Student: The target is UPF0260 protein PSEEN4031 from Pseudomonas entomophila: MNADTAPFWRRKTLDQLDSKEWESLCDGCGLCCLQKLEDEEDNSVYYTSIACKLLDLQTCQCSDYPNRFKHVPDCIQLTPGKADQFKWLPPTCGYRLVSEGQDLPAWHHLVSGDRTQVHEQRISRSGRMLSENDVDEDDWEDHLIFRAG

The starting binder is this nanobody: EVQLVESGGGLVQPGRSLTLSCAASGFTISNSGMGWYRQAPGKQRELVAAINIGGTNYADSVKGRFTISRDNAKNSIYLQMNSLRPEDTALYYCARGRYLNPRTTPSYWGQGTQVTVSS

Tutor: All structures and binding outcomes here are computed predictions, not measurements.

Student: Numbering sequentially along each chain, binder Ser32 in CDR1 hydrogen-bonds to target Glu38. If we make Ser32→Arg, do we lose affinity?

Tutor: Yes, predicted affinity falls sharply. Arginine forms a salt bridge with Glu38 and reaches target Asp39, Glu40 and Asn43, while binder Ser30 and Asn31 lose hydrogen bonds. Its bulk may disturb the loop, though the contacts don't clearly explain the drop.

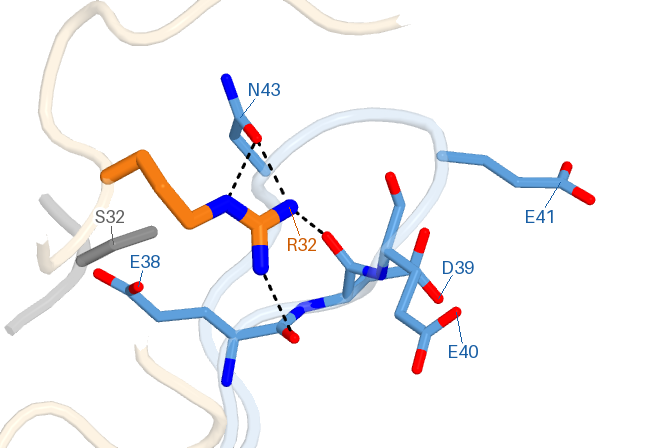
Ser32→Arg, with the old side chain gray, the new one orange, and target Glu38, Asp39, Glu40 and Asn43 blue. The close-ups each come from a single predicted structure, whose polar contacts are dashed; the text goes by what most predictions agree on, which may be fewer bonds.

Student: In CDR3, Arg103 rests against target Pro73 and Asp74, with a backbone hydrogen bond to the latter. Would the binder bind better or worse after Arg103→Lys?

Tutor: Much worse, the prediction suggests. No reliable binding arrangement emerges, so positive charge alone seems insufficient here.

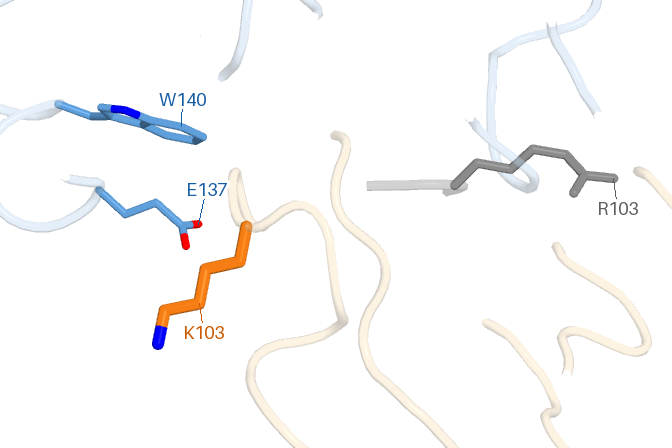
Arg103→Lys near target Glu137 and Trp140, with the old binder overlaid on the new pose.

Student: Thr105 in CDR3 hydrogen-bonds to target Glu137 through backbone and side chain. Assume Thr105→Lys is introduced. Is binding predicted to drop?

Tutor: No, it's predicted to stay level. Lysine keeps the backbone bond and trades the other for a salt bridge to target Asp138, perhaps an even exchange.

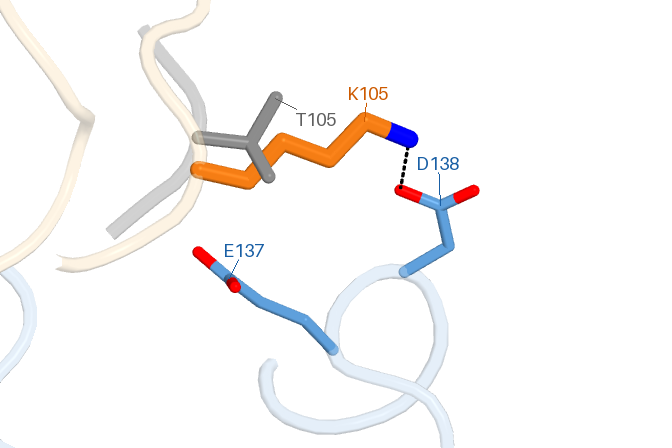
Thr105→Lys beside target Glu137 and Asp138.

Student: Asn31 in CDR1 touches and hydrogen-bonds to target Glu38. Is the Asn31→His variant stronger or weaker than the current lead?

Tutor: Neither, it's predicted to be about on par. Histidine keeps those bonds and reaches target Val45 and Trp88, but binder Leu100 loses Val45, so packing may simply be redistributed.

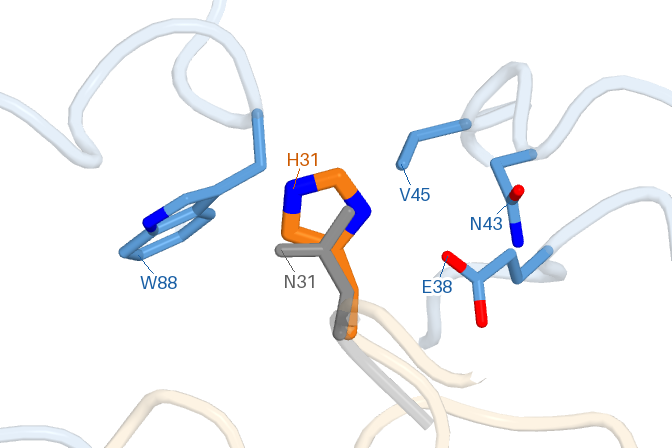
Asn31→His among target Glu38, Asn43, Val45 and Trp88.

Student: Leu100 in CDR3 pairs backbones with target Lys36 and lies against it, Val45 and Trp88. Should I expect Leu100→Trp, together with Arg103→His beside target Asp74, to leave binding intact or change it?

Tutor: Expect it to stay intact. Tryptophan keeps leucine's contacts and hydrogen-bonds to target Glu38, while histidine bonds to target Glu132. Binder Asn31 loses its Glu38 bonds, possibly offsetting these gains. The starting design remains the current lead.

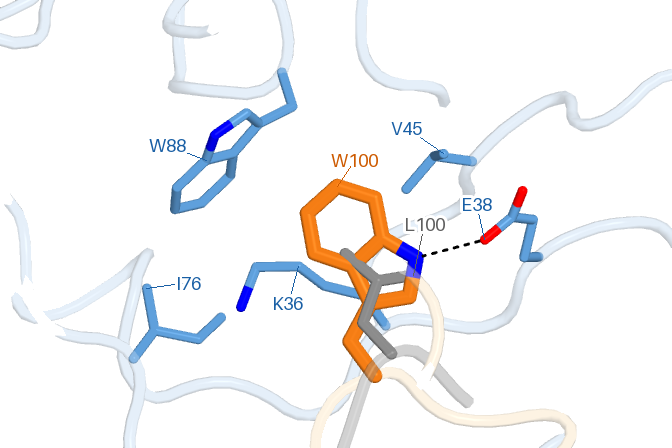
Leu100→Trp among target Lys36, Glu38, Val45 and Trp88.

Student: At that same spot against target Lys36, Val45 and Trp88, can you tell me whether Leu100→Tyr damages the interface?

Tutor: Yes, predicted binding suffers badly, and the binder has no convincing placement. Since tryptophan fits, size alone is an unlikely cause. Tyrosine's hydroxyl may suit this largely nonpolar patch poorly.

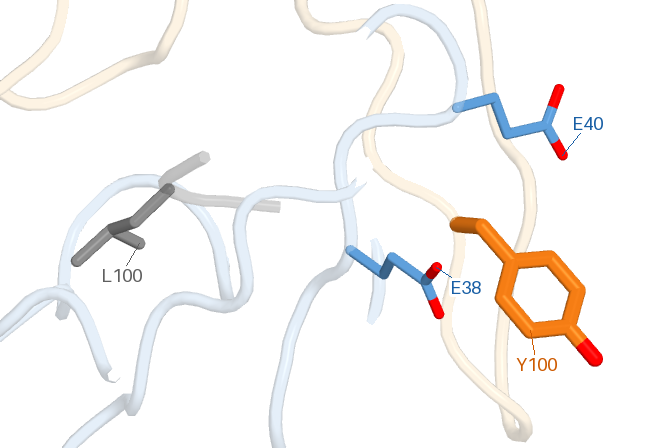
Leu100→Tyr near target Glu38 and Glu40, with the old binder overlaid on the new pose.

Student: If we make Asn31→Glu, replacing the amide that bonds to target Glu38, do we lose affinity?

Tutor: No, predicted affinity is kept. Only the backbone bond to Glu38 survives, which suggests this binder side chain matters little.

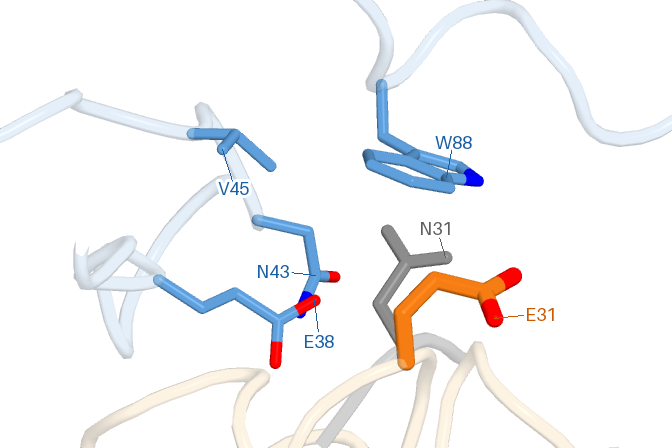
Asn31→Glu among target Glu38, Asn43, Val45 and Trp88.

Student: Tyr99 in CDR3 nestles against target Gln35, Lys36, Leu37 and Trp140, and hydrogen-bonds to Glu141's backbone. Is binding better or worse after Tyr99→Trp?

Tutor: Neither, it's expected to be similar. Tryptophan loses that bond but extends the packing to target Thr48 and Glu141, which may compensate.

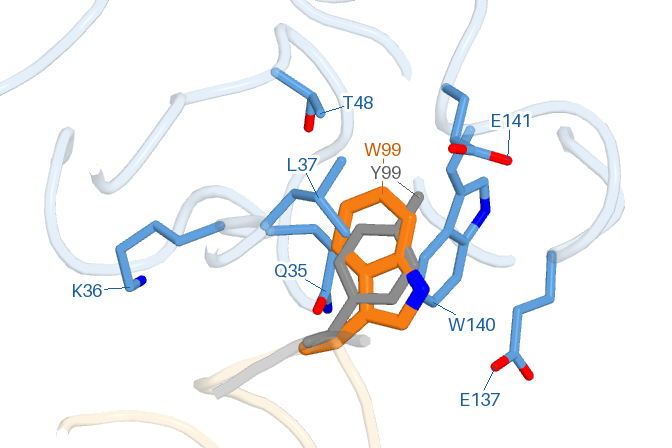
Tyr99→Trp among target Gln35, Lys36, Leu37, Thr48, Trp140 and Glu141.

Student: Assume Tyr99→His goes into that site by target Leu37 and Trp140. Is binding predicted to drop?

Tutor: Yes, it's predicted to drop steeply, with no dependable complex. The smaller, more polar ring probably cannot supply the packing of tyrosine or tryptophan.

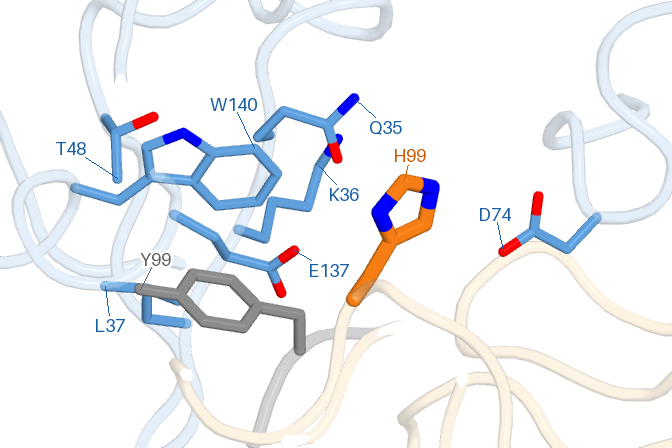
Tyr99→His with target Gln35, Lys36, Leu37 and Trp140.

Student: Pro102 in CDR3 leans on target Asp74. Is the Pro102→Arg variant stronger or weaker than the current lead?

Tutor: Far weaker in the prediction, and its placement is uncertain. Although arginine could pair with aspartate, proline's rigidity may be needed to shape the loop.

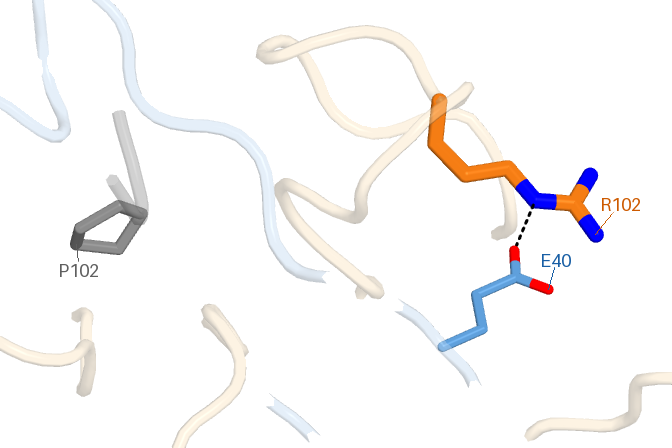
Pro102→Arg near target Glu40, with the old binder overlaid on the new pose.

Student: Arg98 in CDR3 touches target Leu37, pairs backbones with Glu38 and forms a salt bridge with Glu141. Should Arg98→Leu leave binding intact or change it?

Tutor: Change it, much for the worse, with no trustworthy complex predicted. Leucine cannot form the salt bridge, which probably helps anchor CDR3 to the target helix.

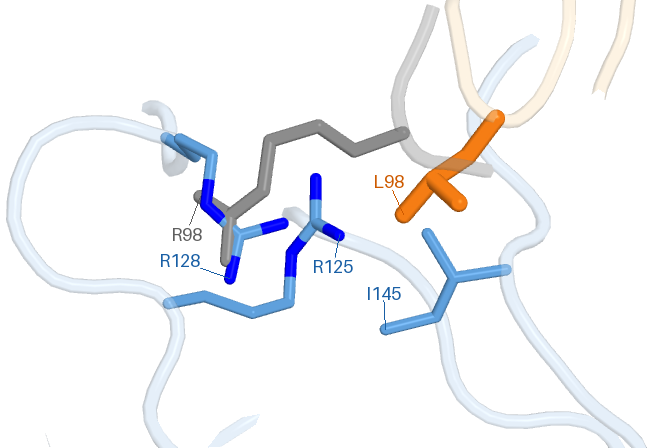
Arg98→Leu near target Arg125, Arg128 and Ile145, with the old binder overlaid on the new pose.

Student: Gly33 in CDR1 and Gly97 in CDR3 make no lasting target contact. Does combining Gly33→Ala and Gly97→Tyr damage the interface?

Tutor: No, predicted binding benefits, and this becomes the current lead. Neither new residue steadily touches the target, but binder Arg103 gains a salt bridge to target Asp74, and binder Ile53 a backbone bond to target Lys82, while CDR1 loses some hydrogen bonds. Replacing flexible glycines may steady the loops, though neither mutation can be credited alone.

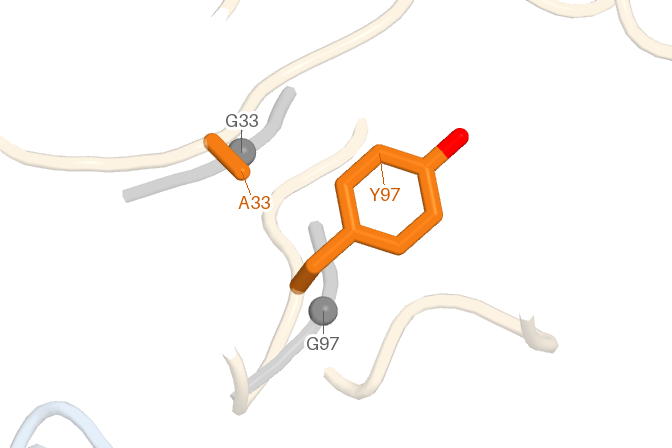
Gly33→Ala and Gly97→Tyr, with no target residue close enough to draw.

Student: Asn52 in CDR2 now hydrogen-bonds to the backbone of target Asp74. If we make Asn52→Tyr, do we lose affinity?

Tutor: No, we gain predicted affinity, and the mutation is carried forward. Tyrosine keeps the bond and also presses against Asp74, so its ring probably fits this target loop more closely.

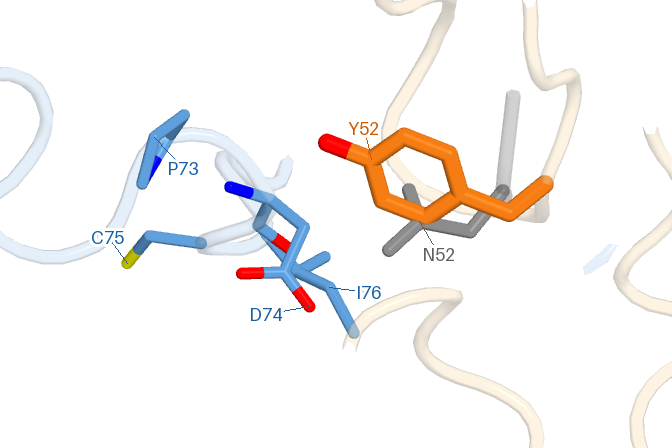
Asn52→Tyr beside target Pro73, Asp74, Cys75 and Ile76.

Student: In the current lead, Leu100 pairs backbones with target Lys36 and touches it, Glu38 and Val45. Is binding better or worse after Leu100→Trp alone?

Tutor: Slightly better, according to the prediction, so it stays. Tryptophan preserves the pairing, regains target Trp88 and hydrogen-bonds to Glu38. The indole seems to suit a nonpolar patch with an acidic edge.

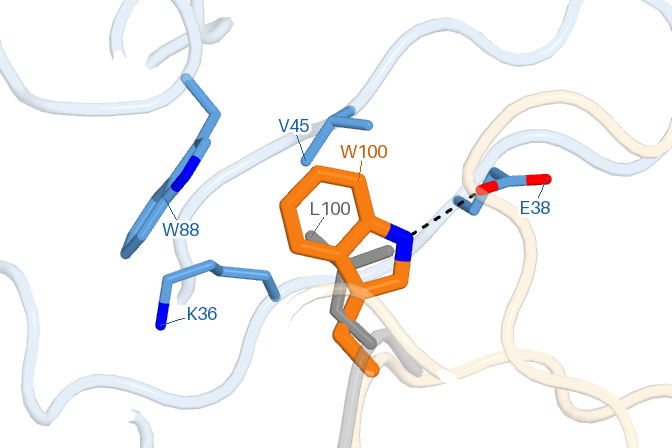
Leu100→Trp among target Lys36, Glu38, Val45 and Trp88.

Student: Binder Arg103 now forms salt bridges with target Asp74 and Glu132, but lies near target Lys53. Assume Arg103→His is added. Is binding predicted to drop?

Tutor: No, it's predicted to rise slightly, giving a new current lead. Histidine hydrogen-bonds to both acids, perhaps with less repulsion from Lys53. Binder Trp100 and His103 together are neutral in the starting design, so their benefit apparently depends on the surrounding mutations.

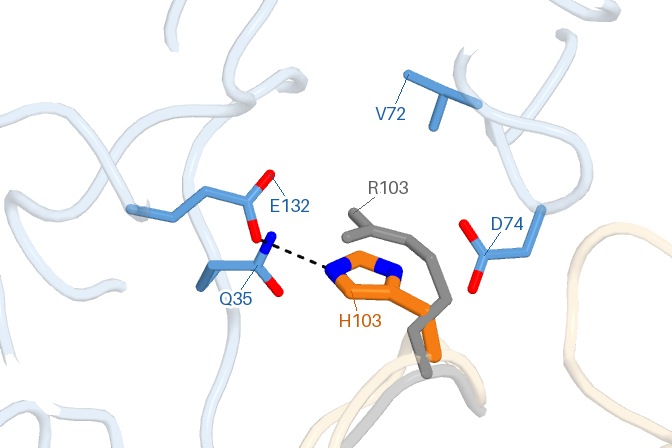
Arg103→His among target Gln35, Val72, Asp74 and Glu132.

Student: Thr28 in CDR1 bonds through its backbone to target Asn43. Is the Thr28→His variant stronger or weaker than the current lead?

Tutor: Neither, modelled binding is about equal, so threonine stays. Histidine makes the same bond, which presumably needs no particular side chain.

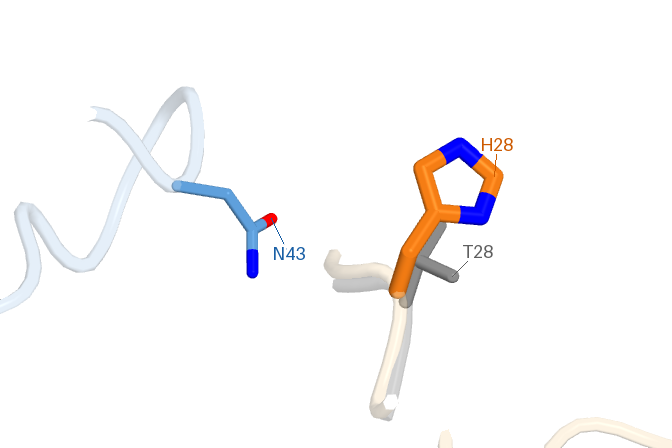
Thr28→His beside target Asn43.

Student: Binder Thr105 still hydrogen-bonds to target Glu137. Should I expect Thr105→His to leave binding intact or change it?

Tutor: Expect it intact, with the current lead unchanged. Histidine keeps the bonds and adds packing against Glu137. The backbone bond, shared by threonine, lysine and histidine, may be what counts.

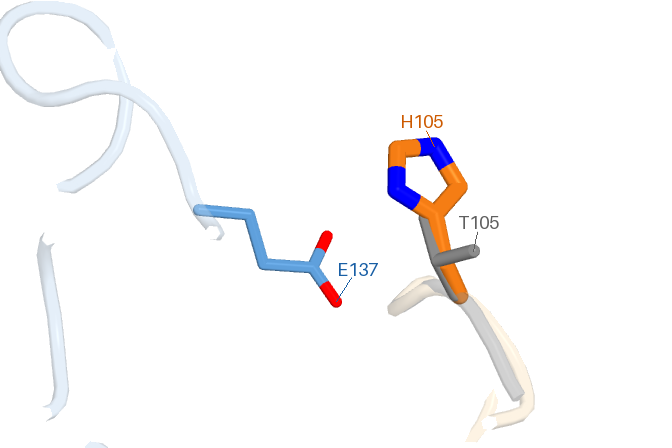
Thr105→His beside target Glu137.

Student: Gly26 in CDR1 only grazes target Glu40 and Glu41, and binder Thr28 bonds to target Asn43. Can you tell me whether Gly26→His with Thr28→His damages the interface?

Tutor: No, predicted binding holds, though the pair isn't adopted. His26 stays peripheral and His28 keeps the backbone bond, so both side chains seem to contribute little.

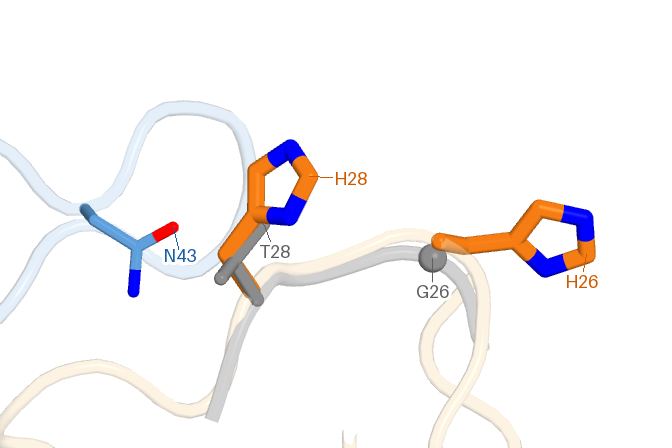
Gly26→His and Thr28→His, with target Asn43.

Student: Which design comes out best overall?

Tutor: The one carrying Gly33→Ala, Asn52→Tyr, Gly97→Tyr, Leu100→Trp and Arg103→His. It is predicted to bind far better than the start, with a confidently modelled interface: EVQLVESGGGLVQPGRSLTLSCAASGFTISNSAMGWYRQAPGKQRELVAAIYIGGTNYADSVKGRFTISRDNAKNSIYLQMNSLRPEDTALYYCARYRYWNPHTTPSYWGQGTQVTVSS

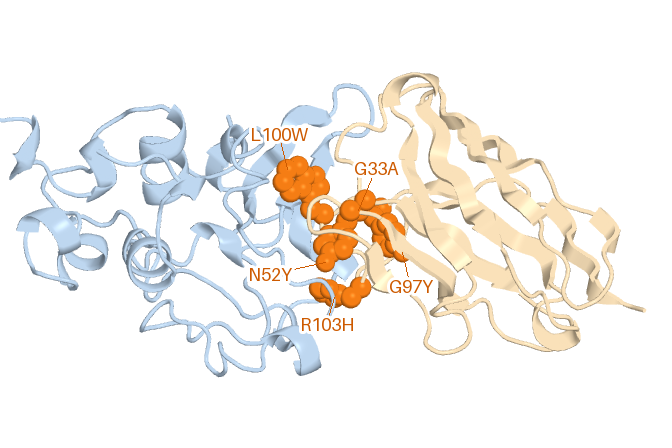
The final complex, with the target pale blue, the binder pale orange and the mutated side chains as orange spheres.

Student: What does this target want from a binder?

Tutor: The predictions favor a CDR3 that pairs its backbone with the target strand from Lys36 to Glu38. They favor arginine at binder position 98 for target Glu141, a large aromatic at 99 against target Leu37 and Trp140, and tryptophan or leucine at 100 by target Val45 and Trp88. Around target Asp74, they favor binder Tyr52, Pro102 and, narrowly, His103, with Ala33 and Tyr97 together perhaps supporting the loops.

Binder positions 26, 28, 31 and 105 tolerate the mutations tried without gain. The predictions argue against arginine at 32 or 102, leucine at 98, histidine at 99, tyrosine at 100 and lysine at 103. Although this target surface is acidic, simply adding positive charge brings no predicted benefit.